Interviewer: The target is a CARD domain-containing protein from Hyloidea, possibly a single domain of it.

Target sequence: MGNKARGELKGFRLQLVERCSEPLIKGLIDELIDEKILSDAEMETIIQGNALRADKCRLLIDIVIGKGDKSCNKLLQKIREKDPALSEDLGITDNPKNNNNSTLDLIGSSEPQSFFMA

Starting nanobody: QVQLQESGGGLVQPGGSLRLSCAASGDTSRITSVGWYRQAPGHQRELVAVKYADDSTVYTESVKGRFTISRDNARKMVYLQMNSLKPEDTAVYYCNANEDNDDDDDYYYEDYWGQGTQVTVSS

The two are predicted to dock like this:
């Protein structure tokens, strides 16, 4: 339940890496900094530590996936807002929850709440 | 407040190995990721490796296949195993922990940094 957006983002990852333009990537980073989802250090690594657009996109998505379902939902929302055409083409929508048959939901359902679990 | 202390840096020859350690103390209950960044003189700080609570990892491209991040939750330790070291890996390595602060519906983070440990790869 609380991992639906994370599963969706994982499912779109390959196509997003192939299709996200550099201006879209930079705009998403700006939005996520403003939302306090990304740190300045993470932004610097994505933008200045990677020469290739695909590597920037890959790292952005993987960082957001690691941060959890709320962050993934925000990223998907910002993609829909900033690039409606890409979103429509890939099927990134305000869609209702998928049922339990989706393989995209399998990984995220048991994630621990804190890094150092007691 | 969270405190981070790095150790394990030093001088090593090219092709050698080092293991960095990061000990976390204080209230770690909201930490959601721990990772390693590095900074060489005259360069910006860059991400090296981050591990998240779900055990997923992110590595910068130049270290993939050579560096491995791991953790010991009982001891509140995070490690960076660095193999096949190259002169370009020379830097101060910093442990970084991100804290997820969720007092409303908006996600935000705070982070903590160690003081750094020097790694020098030189023949």
């Amino acid at each position: 339940m609380g991992n639906k957006a994370r599963g969706e983002l994982k499912g779109f990852r390959l196509q997003l890496v192939e299709r996200c333009s550099e201006p879209l990537i930079k705009g998403l980073i700006d939005e996520l900094i403003d939302e306090k989802i990304l740190s300045d250090a993470e932004m610097e690594t994505i933008i200045q530590g990677n020469a290739l657009r695909a590597d920037k996109c890959r790292l952005l998505i993987d960082i957001v996936i690691g941060k959890g379902d709320k962050s993934c939902n925000k990223l998907l929302q910002k993609i829909r807002e900033k690039d409606p055409a890409l979103s429509e083409d890939l099927g990134i929508t305000d869609n209702p929850k998928n049922n339990n048959n989706s393989t995209l939901d399998l990984i995220g359902s048991s994630e621990p709440q804190s890094f150092f679990m007691a | 407040q969270v405190q981070l202390q790095e150790s394990g840096g030093g001088l090593v020859q090219p092709g050698g190995s080092l293991r960095l350690s990061c000990a976390a103390s204080g209230d770690t209950s909201r930490i959601t990721s721990v990772g390693w960044y590095r900074q060489a003189p005259g360069h910006q700080r860059e991400l090296v490796a981050v591990k998240y609570a779900d055990d997923s990892t992110v590595y910068t491209e130049s270290v993939k296949g050579r560096f491995t991040i791991s953790r010991d939750n009982a001891r509140k330790m995070v490690y960076l195993q660095m193999n096949s070291l190259k002169p370009e890996d020379t830097a101060v390595y910093y442990c970084n922990a991100n804290e997820d602060n969720d007092d409303d519906d908006d996600y935000y983070y705070e982070d903590y940094w160690g003081q750094g440990t020097q790694v020098t790869v030189s023949s």

With each chain numbered sequentially, without an antibody scheme, how does the nanobody sit?

Designer: The structures and binding outcomes are all predictions, with no measurements behind them. Target F115 and F116 nestle among CDR1 and framework residues, including binder V34 and V78. In CDR2, Y52 rests on target G66 and K67, and D54 forms a salt bridge with target R6. In CDR3, D102 pairs with target K70, and Y109 shares a backbone hydrogen bond with target K36. The framework also meets target A41, T45 and Q48.

Interviewer: What does Y108W do?

Designer: Predicted binding is about the same, so the starting design remains the current lead. The CDR3 tyrosine lies against target K36. The tryptophan variant cannot be placed reliably, so its contacts are unknown.

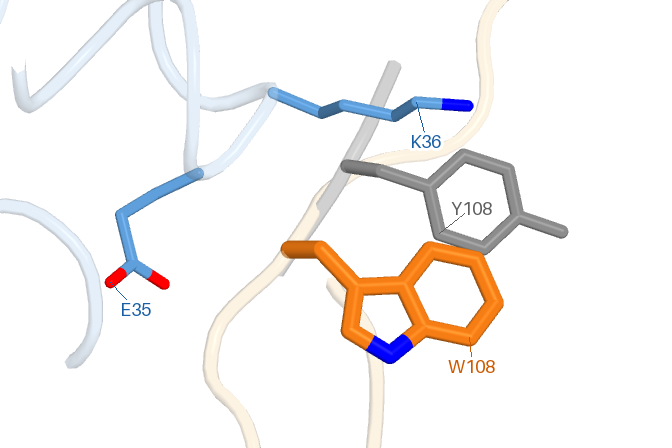
Y108W near target E35 and K36, with the old side chain gray, the new one orange and target residues blue. Here and below, any dashes link polar atoms that lie close in one sampled model; the text follows the consensus of the predictions, so the two can differ.

Interviewer: And S33V/K51V?

Designer: That is a poorer predicted binder, and it is dropped. Binder S33 only grazes target F115, while binder K51 presses against it. A short valine may lack the reach of lysine's hydrocarbon stem, but the new pose is uncertain and either mutation could be responsible.

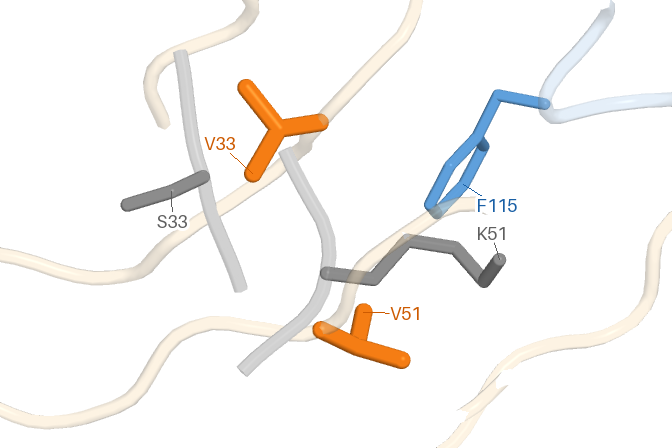
S33V/K51V beside target F115.

Interviewer: What about A53W, in CDR2?

Designer: Predicted affinity rises sharply, making this the current lead. Alanine scarcely reaches the target, whereas tryptophan lies along target S109 through Q113. The broad ring probably fills space left empty before. Binder T32 also gains contact with target P112, and binder N73 bonds to the backbone of target M117, although binder I31 stops packing against target F115.

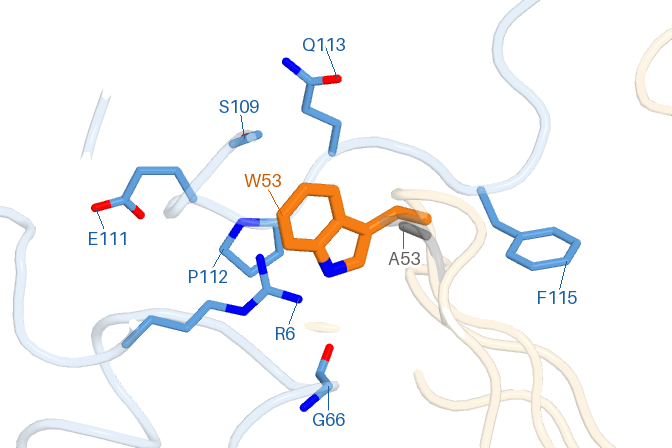
A53W among target R6, G66, S109, E111, P112, Q113 and F115.

Interviewer: How does S33F/Y107T fare?

Designer: It is expected to be a stronger binder, and both mutations carry forward. In CDR1, F33 reaches target K67, where a ring can lie along the lysine stem. In CDR3, T107 still touches target K70 but gives up tyrosine's packing with target I37 and S71 and its hydrogen bonds to the target backbone. Binder W53 also gains target K67, and binder Y52 bonds to the backbone of target I63. Enclosing K67 may outweigh the losses, though this step doesn't separate the mutations.

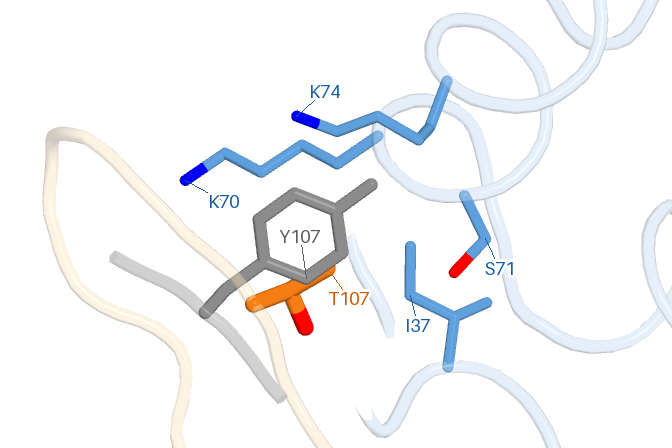
Y107T with target I37, K70, S71 and K74.

Interviewer: What happens with T28R/Y52H?

Designer: The modelled interaction gets much weaker, so the lead stands. Binder T28 touches target F116, and binder Y52 covers target G66 and K67. Arginine puts a charge by a hydrophobic contact, and histidine offers a smaller ring. Either might hurt, but there is no dependable structure to check.

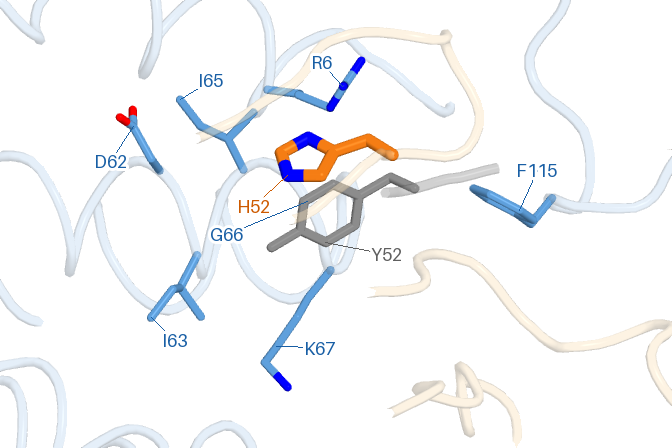
Y52H with target R6, D62, I63, I65, G66, K67 and F115.

Interviewer: And D54R/D100T?

Designer: It is predicted to impair binding severely and is discarded. The salt bridge from binder D54 to target R6 gives way to two positive charges close together. Binder D100 only brushes target P112, and threonine there makes no consistent contact. Repulsion at position 54 is therefore the likelier cause, though it isn't isolated.

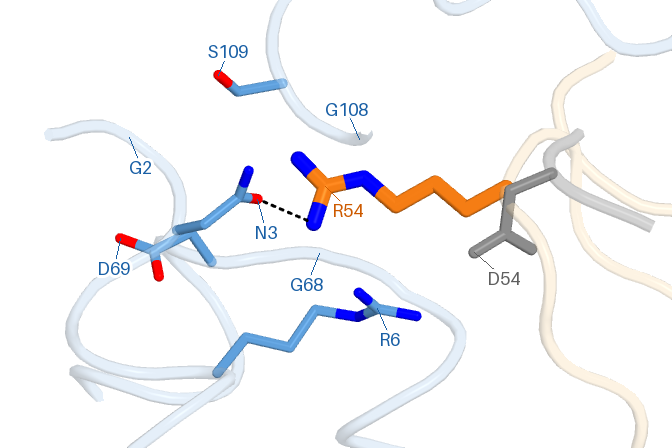
D54R near target G2, N3, R6, G68, D69, G108 and S109.

Interviewer: What comes of Y52D/Y109R?

Designer: Predicted affinity falls steeply, and neither mutation stays. In the current lead, binder Y109 lies on target I37 and K67 and hydrogen-bonds to target S71, while binder Y52 also flanks K67. Two charges replace two rings, and the arginine might repel that lysine. This is inference, since the variant's placement is unresolved.

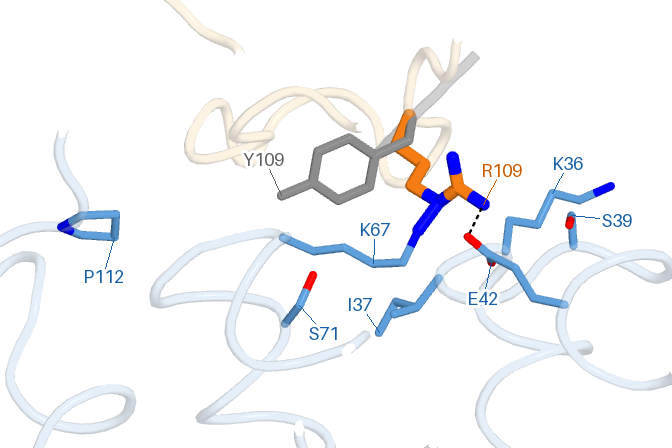
Y109R with target K36, I37, S39, E42, K67, S71 and P112.

Interviewer: How about V34M/Y52F?

Designer: The modelled interaction is essentially unchanged, and the lead stays as it is. Methionine touches target F115 and F116 as valine does. Phenylalanine keeps the packing on target G66 and K67 but loses the hydrogen bond to target I63, suggesting that the hydroxyl is dispensable.

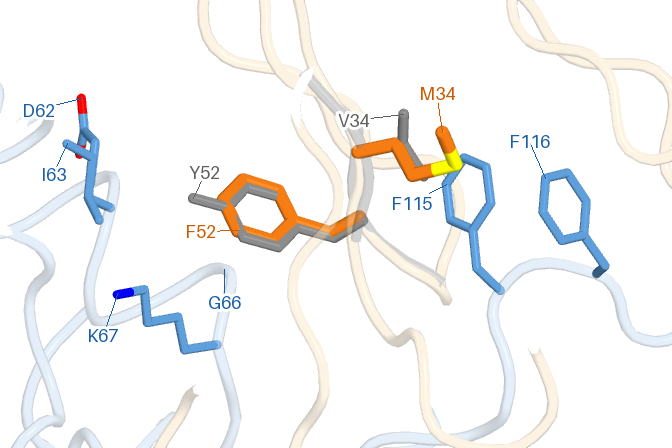
V34M/Y52F with target D62, I63, G66, K67, F115 and F116.

Interviewer: What does S29H/F33L give?

Designer: A far poorer predicted binder, which is set aside. Binder position 29 keeps its backbone hydrogen bond to target S114, and leucine still meets target K67. Binder W53 loses target G68, while binder N98 gains a hydrogen bond to K67. These modest shifts don't explain so large a drop.

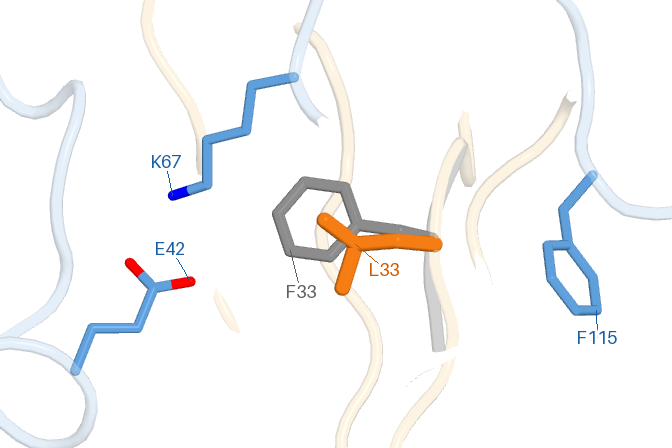
F33L beside target E42, K67 and F115.

Interviewer: And S29D/Y109H?

Designer: That is expected to be a much weaker binder and isn't kept. Position 29 again holds its backbone bond. Histidine retains target K36, I37 and K67 as partners but loses the hydrogen bonds to target S71 and the K67 backbone, perhaps because it is shorter than tyrosine. Binder Y52 and W53 also shed some packing, and the new aspartate may contribute.

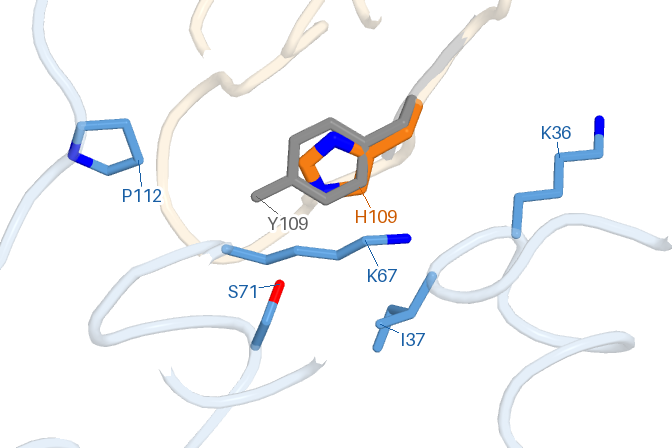
Y109H with target K36, I37, K67, S71 and P112.

Interviewer: What about R30S/Y52F?

Designer: It is predicted to improve binding and becomes the current lead. Neither arginine nor serine at binder position 30 touches the target consistently. F52 stays on target G66 and K67, without the bond to target I63. The contacts don't account for the gain. Y52F made little difference alongside V34M, but neither mutation here is seen alone.

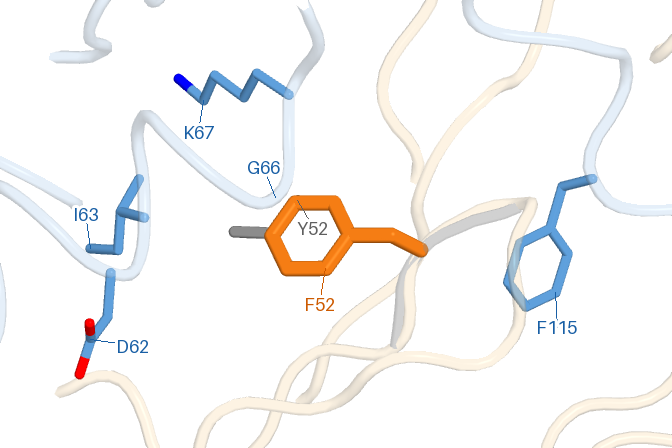
Y52F with target D62, I63, G66, K67 and F115.

Interviewer: How does V34I/D54A compare?

Designer: The modelled interaction gets far weaker, leaving the lead in place. Alanine cannot make the salt bridge to target R6, and isoleucine adds bulk against target F115. No trustworthy pose emerges. Since methionine seemed tolerated at position 34, I suspect the lost charge, though isoleucine's shape could matter too.

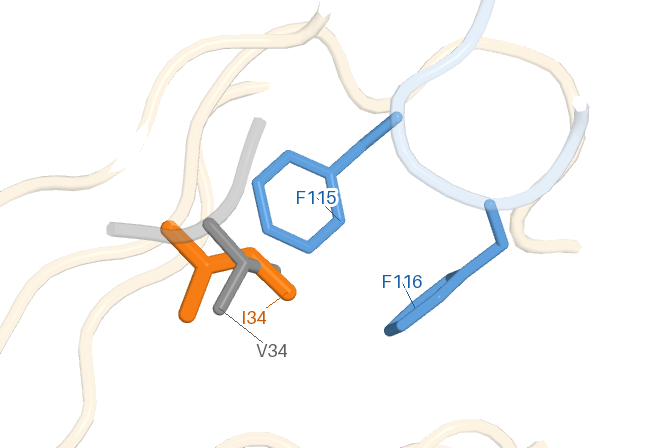
V34I beside target F115 and F116.

Interviewer: And K51Y/T107Y?

Designer: Predicted affinity falls, so both are left behind. Binder Y51 touches target F115 as lysine does, and binder Y107 regains target I37 while keeping K70. The contacts offer no clear reason, and they show that added packing need not help.

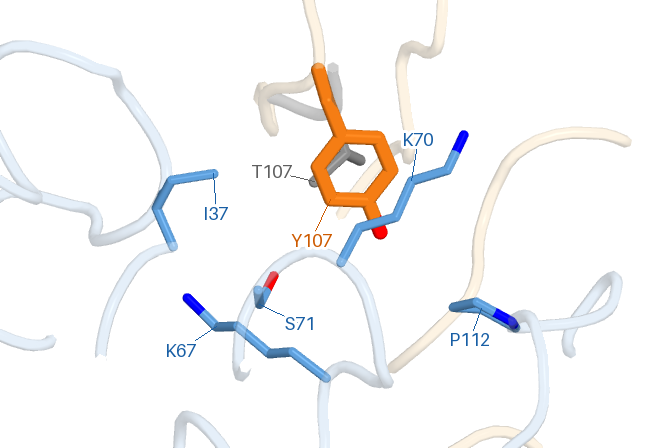
T107Y with target I37, K67, K70, S71 and P112.

Interviewer: What does W53A do by itself?

Designer: It makes a much poorer predicted binder, so tryptophan stays. In the current lead, W53 spans target K67, G68 and E111 through Q113, and hydrogen-bonds to the E111 backbone. The alanine variant's pose is unreliable, but a methyl group could hardly bridge those two stretches. This single mutation mirrors the earlier gain from A53W.

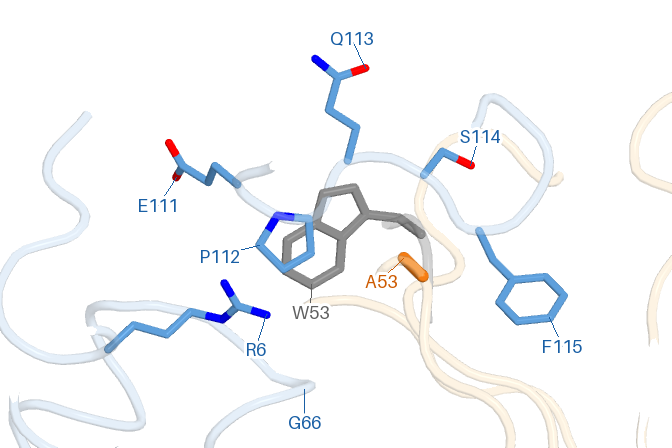
W53A among target R6, G66, E111, P112, Q113, S114 and F115.

Interviewer: What happens with T28V/T32V?

Designer: Predicted affinity holds about level, and the lead is unchanged. Binder V28 keeps target F116, and binder V32 keeps target P112. Valine resembles threonine without the hydroxyl, so shape may be what these CDR1 positions supply.

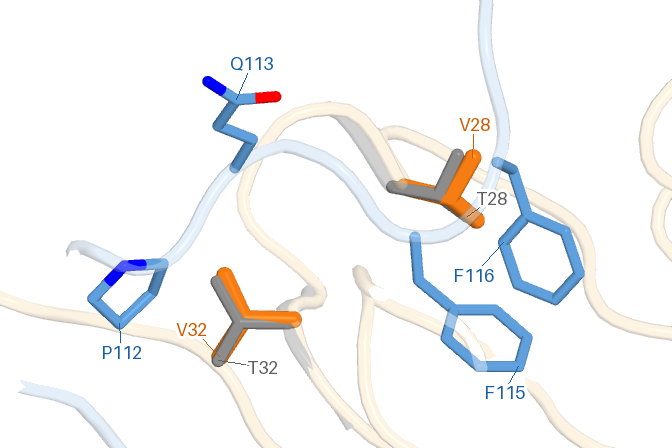
T28V/T32V with target P112, Q113, F115 and F116.

Interviewer: And W53A/D54S?

Designer: It is predicted to impair binding greatly and is rejected. It removes both the bridging ring and the charge facing target R6, and the variant has no well-defined pose. W53A alone already causes a large loss, so this says little about serine.

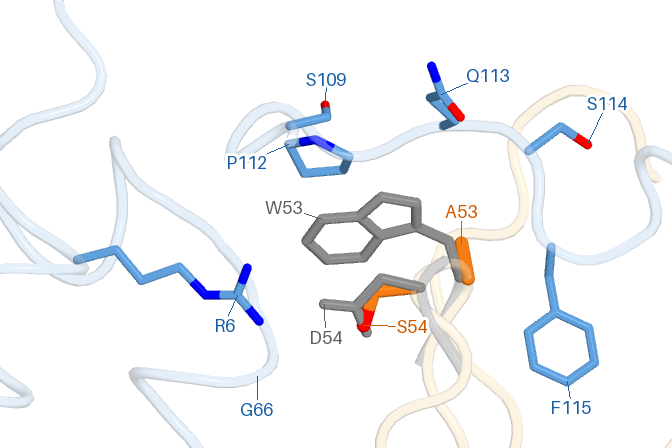
W53A/D54S laid onto the earlier design's pose, with target R6, G66, S109, P112, Q113, S114 and F115.

Interviewer: Which design comes out best overall?

Designer: The one carrying R30S/S33F/Y52F/A53W/Y107T. It is expected to be a far stronger binder than the start, and its interface is confidently modelled.

Final sequence: QVQLQESGGGLVQPGGSLRLSCAASGDTSSITFVGWYRQAPGHQRELVAVKFWDDSTVYTESVKGRFTISRDNARKMVYLQMNSLKPEDTAVYYCNANEDNDDDDDTYYEDYWGQGTQVTVSS

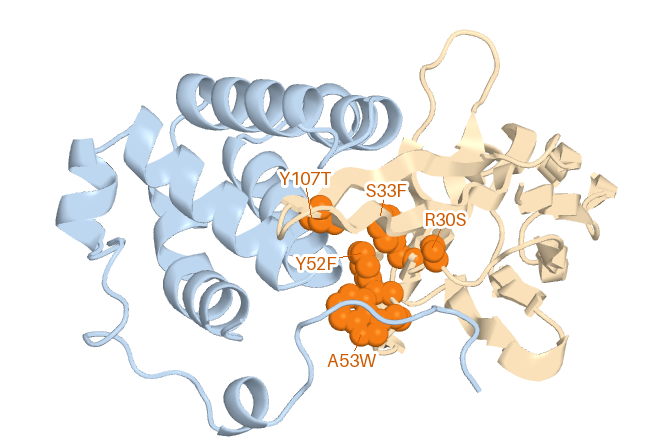
The whole final complex, with the target pale blue, the binder pale orange and side chains that differ from the start as orange spheres.

Interviewer: So what does this target want from a binder?

Designer: Most clearly, the predictions favor tryptophan at binder position 53, linking the target's K67 region to its E111 to Q113 loop. From paired mutations, and so less firmly, they favor aromatic rings at 33 and 52 around target K67, a hydrogen-bonding tyrosine at 109, and aspartate at 54 facing target R6. They also lean toward keeping binder S29, S30, K51 and T107, with hydrophobic packing around target F115 and F116.

Positions 28, 32 and 108 appear to accept similar side chains without benefit. The predictions argue against shrinking position 53, removing or reversing the charge at 54, and putting histidine or charged residues at 52 and 109.